# A nanobody against a Streptomyces STAS domain

A protein surface that mixes greasy and polar groups poses a double problem. A binder must cover the nonpolar side chains without crowding them, and it must find partners for the polar groups it cuts off from water. The site here, on a STAS domain-containing protein from Streptomyces, is such a surface: mostly helical, with leucines and methionines set among serines, threonines and a few charged residues.

The target sequence is MTTHPHHLQLTTVDTQDSVRIEAHGNLDHDSAGLLLNEVTAQLAARPAMTDLHLHFTDLGTVDSMGLSTLLMIGRRANAAGVQLHLDDRPTRLDRLLRLTGTLDHLTAPPR

The starting nanobody is DVQLQASGGGSVQAGGSLRLSCVASQNVFSFEVNGWYRQVPGSQRERVALIGPYGSIYAGSVEGRFTISRDNAKNSIYLQMNNLKPEDSAVYYCRASSNEAYWGQGTQVTVSS

The predicted pose of the binder on its target:
Amino acid sequence: MTTHPHHLQLTTVDTQDSVRIEAHGNLDHDSAGLLLNEVTAQLAARPAMTDLHLHFTDLGTVDSMGLSTLLMIGRRANAAGVQLHLDDRPTRLDRLLRLTGTLDHLTAPPR
Amino acid sequence: DVQLQASGGGSVQAGGSLRLSCVASQNVFSFEVNGWYRQVPGSQRERVALIGPYGSIYAGSVEGRFTISRDNAKNSIYLQMNNLKPEDSAVYYCRASSNEAYWGQGTQVTVSS
């Protein structure tokens, strides 16, 4: 790949109970904070939210900063009682989550 | 390549505390997601705690009792284990890096009722 977007582009669509964030590009040290900030803002703005969908069909690279962001998103969603959904996970992301034993953290029902 | 040395295990009574240490031969804990896993014979290793640049996560069974920390100057991560229960008995392994698994040799924790 001769050109990589070094930025993450986010598109947020909301309904009454649910928020969907579509993420395109890389989730790395340049961009990981953007996703975490957007999720945090949506959780704060929508206290009635029950479901948060992250859609990663066109996700590029995910480094350790990206993984750390996803883990914190999982923690914050759980603390808010929000079910996190990782829609259309690319194979490379799925492999990373399995190797680190973190898939259960990101897919578990909230308490 | 990278060598991880886990230590600090031992035998304690239920309710007791232990502190595990993991020292790396190189600076591998900065800007990575690293942590502790545990295994009883016949089971898969399970995630206990991870620490990364944006914070830490814990298995539900240990949350509130265990604390993971990092000291980058000493190339080390730690697991403070309080209010230990017999079900916490296992071999504890430290792991470095997100994609490649560098594992310590493990340290046995045994909690008696």

Residues are numbered sequentially along each chain, not by an antibody scheme. All structures and changes in binding described here are predicted, and none is measured. Each step mutates the best design so far and is compared with it.

## The loops around target S64 and S68

What does Y54G+S98G do to the starting design? Binder Y54, in CDR2, lies against target L36, M65, S68 and T69, and its backbone hydrogen-bonds to S68. Binder S98, in CDR3, hydrogen-bonds to target S64. The variant is predicted to bind far worse, with no reliable placement on the target. Glycine removes both side chains and loosens the backbone, but this step cannot show which change matters more.

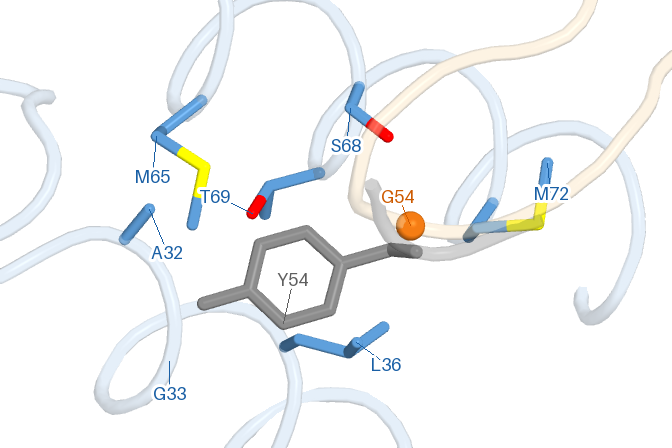
Binder Y54G near target L36, M65, S68 and T69, with the old side chain gray, the new one orange and target residues blue, as in all close-ups. Throughout, dashed lines are the polar contacts of just the one model drawn; the text follows the consensus of the predictions, so the two can differ.

How does F31V fare, given that binder F31, in CDR1, only grazes target S64? It comes out behind in the prediction. Valine grazes S64 too, and binder Y54 gains a contact with target M72, so the contacts do not explain the loss.

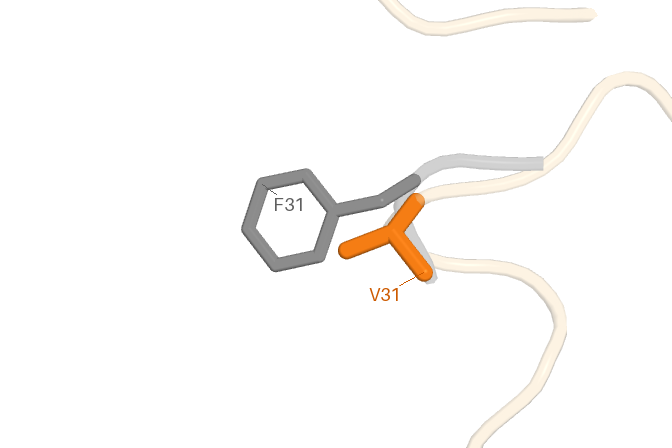
Binder F31V, with no target residue close enough to be drawn.

What happens with V33P? Binder V33, in CDR1, rests against target L67 and S68. The mutation is predicted to impair binding severely, and the binder finds no dependable position. Proline is also small and nonpolar, but its ring restricts the backbone and removes an amide hydrogen, which may distort the fit.

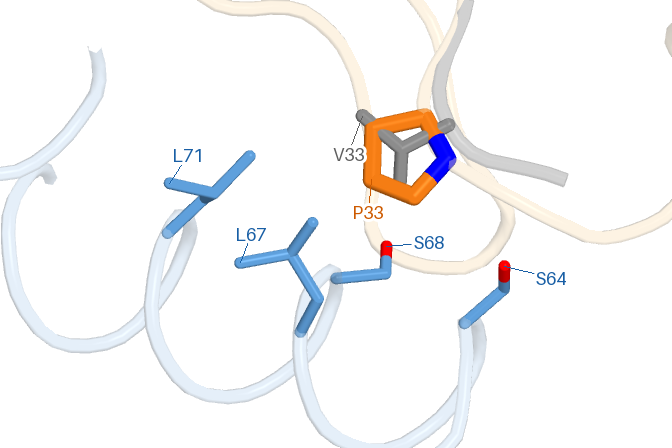
Binder V33P near target S64, L67, S68 and L71.

What is the effect of G55A+N99P? Binder G55, in CDR2, brushes target S68 and M72, while binder N99, in CDR3, brushes target L96 and L99. The pair is predicted to diminish binding sharply, leaving the arrangement of the complex uncertain. Both mutations narrow the shapes a loop can adopt, so backbone strain in either loop is a possible cause.

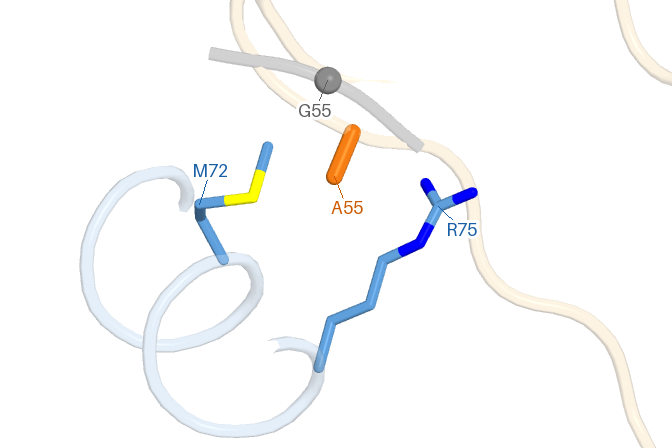
Binder G55A near target M72 and R75.

How does V33L change things where the binder's valine meets target L67 and S68? This design falls far behind in the prediction, and no trustworthy complex emerges. Leucine keeps the nonpolar character but is longer and branches farther from the backbone. Together with the proline result, this suggests that shape matters here as well as greasiness.

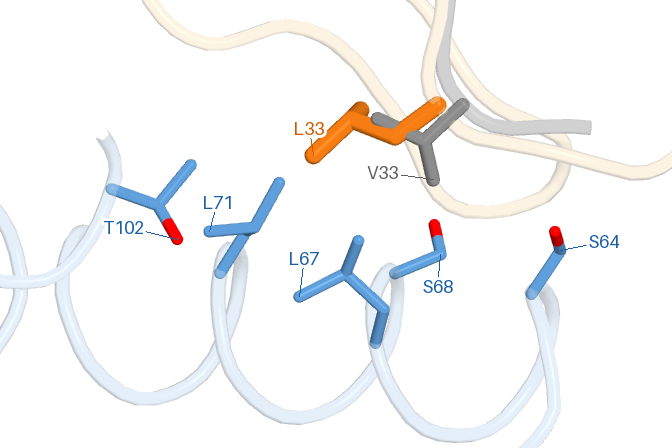
Binder V33L near target S64, L67, S68, L71 and T102.

## CDR3 and the flanks of the site

What follows from S97L, when binder S97, in CDR3, has no lasting contact with the target? The variant is predicted to bind much worse and cannot be placed with confidence. There is no lost contact to blame. Leucine may crowd the interface or reshape CDR3, so a residue that touches little is not necessarily free to grow.

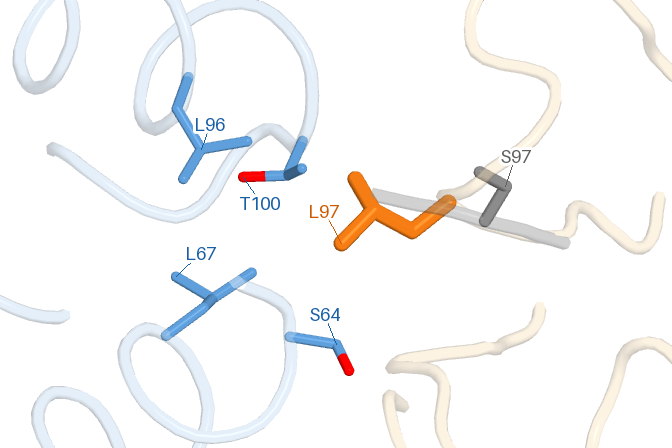
Binder S97L near target S64, L67, L96 and T100.

Where does I57Y+S98V leave the design? Binder I57, in CDR2, sits against target L71 and H105, and binder S98 offers its hydrogen bond to target S64. The combination is predicted to impair binding greatly, and how the proteins meet becomes unclear. Both replacements are bulkier, and valine cannot make the serine's side-chain hydrogen bond. Crowding at either position is plausible.

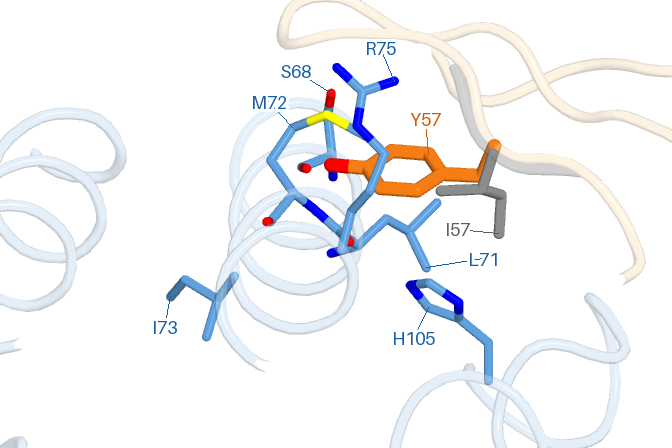
Binder I57Y near target L71, M72, R75 and H105.

What does E32Y do at the CDR1 position where the binder's glutamate hydrogen-bonds to target S64? It is predicted to diminish binding steeply, with no settled position for the binder. Tyrosine can form hydrogen bonds, but its large, rigid ring probably cannot put the hydroxyl where a carboxylate reaches the serine.

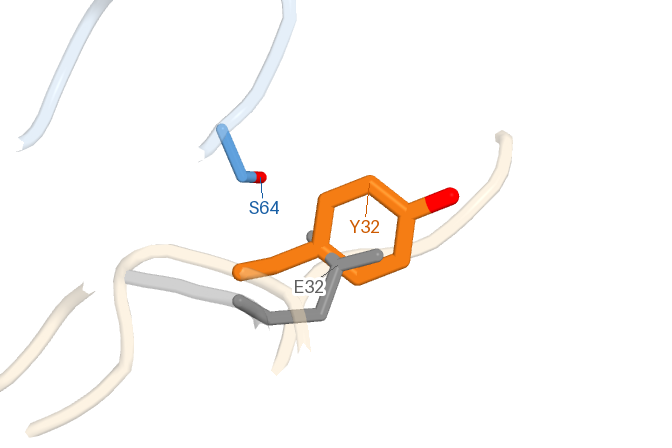
Binder E32Y near target S64.

## Binder V33 and the CDR2 turn

How does the design respond to V33T+Y54S? Binder V33 contacts target L67 and S68, and binder Y54 covers target L36, M65, S68 and T69. The variant comes out far behind in the prediction and lacks a credible binding arrangement. Threonine keeps valine's shape but brings a hydroxyl toward a leucine, while serine gives up the aromatic ring. Either could weaken the nonpolar contact.

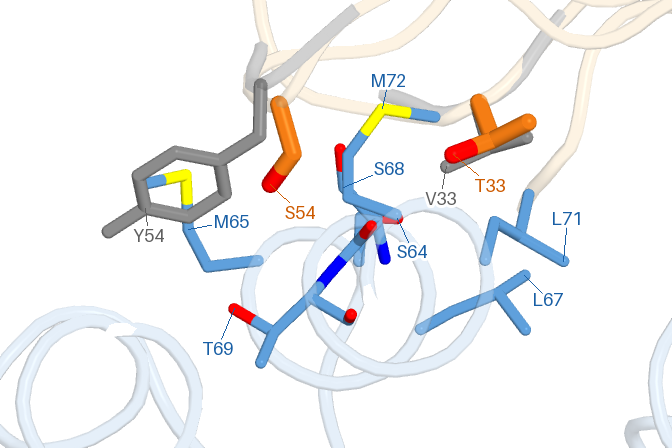
Binder V33T+Y54S near target M65, L67, S68 and T69.

What about Y54D+G55S, which replaces the same binder tyrosine along with the glycine that skims target S68 and M72? Binding is predicted to be far worse, and the binder's location is uncertain. Aspartate puts a charge where the ring met target L36 and M65, and serine may not suit the turn that glycine allows. Their effects cannot be separated.

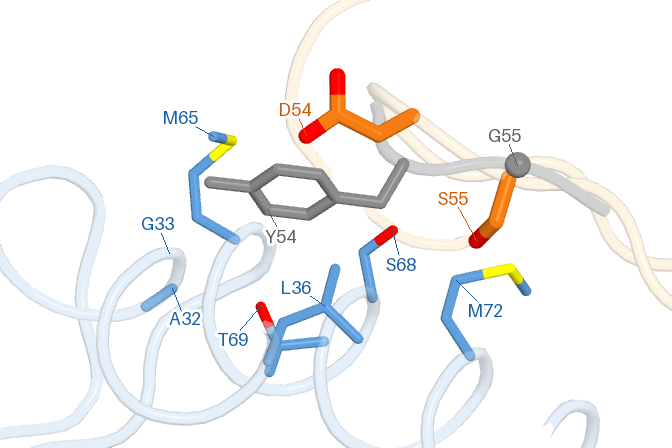
Binder Y54D+G55S near target L36, M65, S68 and M72.

What does Y54G do alone, at the binder position that spans target L36, M65, S68 and T69? It is predicted to impair binding heavily, again without a reliable complex. This mutation is therefore enough for a large predicted loss even with binder S98 intact. Glycine could in principle keep the backbone hydrogen bond to target S68, so the missing ring is the likelier cause, as fits all the Y54 variants.

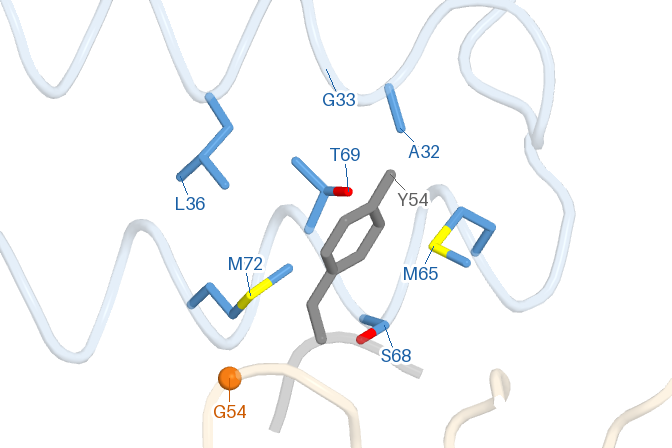
Binder Y54G near target G33, L36, M65, S68 and T69.

## CDR1 and the neighbouring loops

How does F31D+E32D compare? Binder F31 makes only glancing contact with target S64, and binder E32 hydrogen-bonds to it. The pair is predicted to boost binding, and it becomes the best design so far. The backbone of D31 now hydrogen-bonds to target S64, while D32 lies against that serine. Shorter polar side chains may let CDR1 settle closer, although neither mutation can take the credit alone.

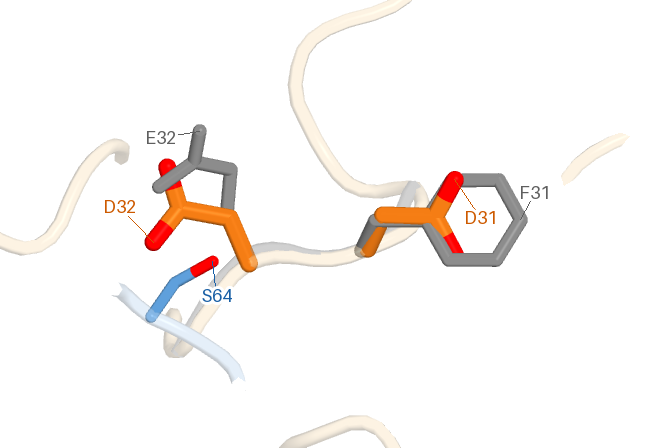
Binder F31D+E32D near target S64.

What does V33L+P53Q do to the design carrying both aspartates? Binder V33 meets target L67 and S68, and binder P53, in CDR2, rests on target M65. The variant is predicted to bind far worse, with no convincing placement. V33L alone gives a large predicted loss in the starting design and may be sufficient here, so little can be concluded about glutamine at position 53.

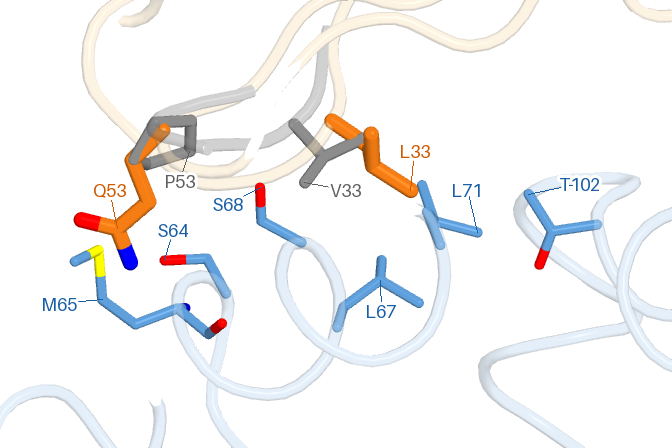
Binder V33L+P53Q near target M65, L67, S68 and L71.

What comes of D31N+R95Y? The backbone of binder D31 hydrogen-bonds to target S64, and binder R95, in CDR3, lightly touches target L99 and T100. These mutations are predicted to diminish binding drastically, and the complex is left poorly defined. Asparagine could keep a backbone hydrogen bond, which casts suspicion on the stiff ring replacing a flexible arginine. Each mutation also removes a charge, however, and neither is tested alone.

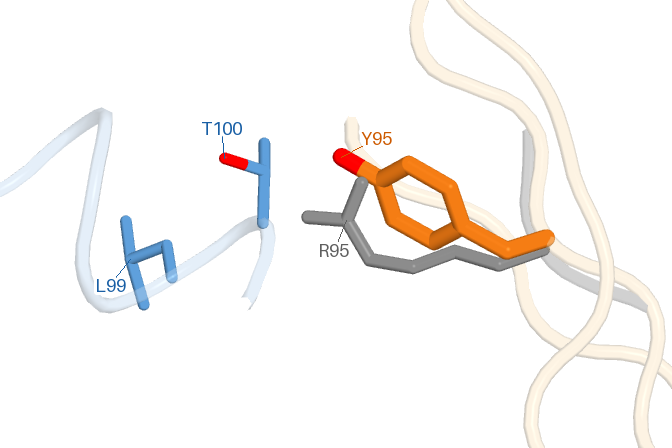
Binder R95Y near target L99 and T100.

## The patch around target T100

What is the result of S98A? In the best design so far, binder S98 no longer shows its hydrogen bond and just skirts target S64, L67, L96 and T100. The mutation is predicted to improve binding and is carried forward with the two aspartates. Alanine makes the same light contacts, so these do not explain the gain. One possibility is that a hydroxyl without a steady partner is costly beside leucines, and alanine removes it without adding bulk.

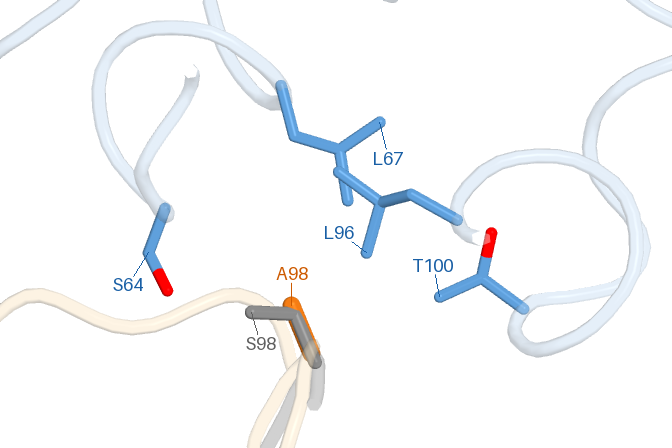
Binder S98A near target S64, L67, L96 and T100.

How does L50W+G52K turn out? Both positions are in CDR2, where binder L50 grazes target L71, T100 and T102, and binder G52 grazes target S68. The variant comes out far behind in the prediction, with no dependable fit to the target. Both replacements add considerable volume, and lysine adds a charge, so either may exceed what the space can accommodate.

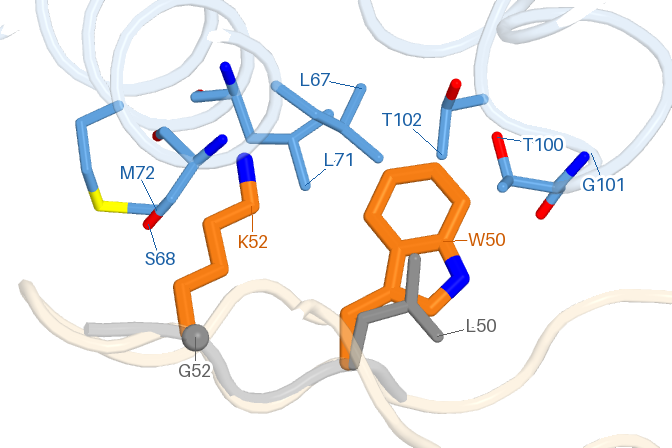
Binder L50W+G52K near target L67, S68, L71, T100 and T102.

## The whole interface

The best design overall is F31D+E32D+S98A. It is predicted to bind better than the starting nanobody, and its interface is modelled with confidence.

Its sequence is DVQLQASGGGSVQAGGSLRLSCVASQNVFSDDVNGWYRQVPGSQRERVALIGPYGSIYAGSVEGRFTISRDNAKNSIYLQMNNLKPEDSAVYYCRASANEAYWGQGTQVTVSS

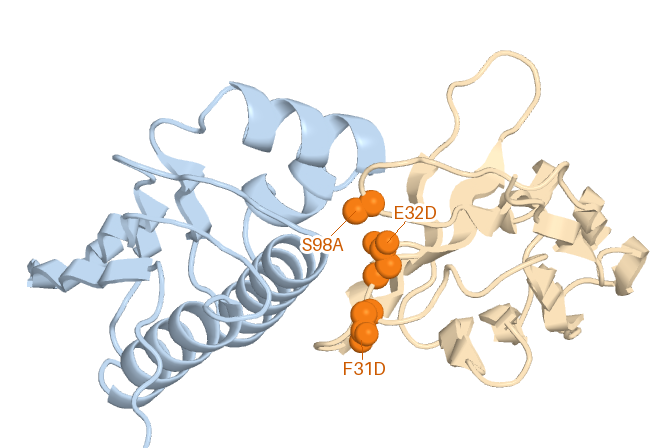
The whole final complex, with the target pale blue, the binder pale orange and the side chains that differ from the start shown as orange spheres.

## What this target wants from a binder

The predictions favor a compact valine at binder position 33, against target L67 and S68, and an aromatic ring at position 54. In the final model Y54 covers target L36, M65 and S68, and hydrogen-bonds to S68 and to the backbone of G33. Binder P53 on target M65 and binder I57 on target L71 and H105 extend the nonpolar contact.

Around target S64, the predictions favor small side chains: aspartates at binder positions 31 and 32, tested as a pair, and alanine at 98. In the final model it is D32 that hydrogen-bonds to this serine.

Other polar contacts persist from the start, though no step tests them. Binder Y37 hydrogen-bonds to the backbone of target T100, a residue that binder R95 also leans on. Binder R47 hydrogen-bonds to the backbone of target G101 and forms a salt bridge with D104, and the backbone of binder S56 hydrogen-bonds to target R75.

The predictions argue against removing the ring at binder position 54, proline or leucine at 33, tyrosine at 32, leucine at 97 and, less strongly, valine at 31. Larger side chains at 50, 52, 55, 57 and 98 appear only in combinations, all predicted to bind far worse, so they call for caution without being individually ruled out.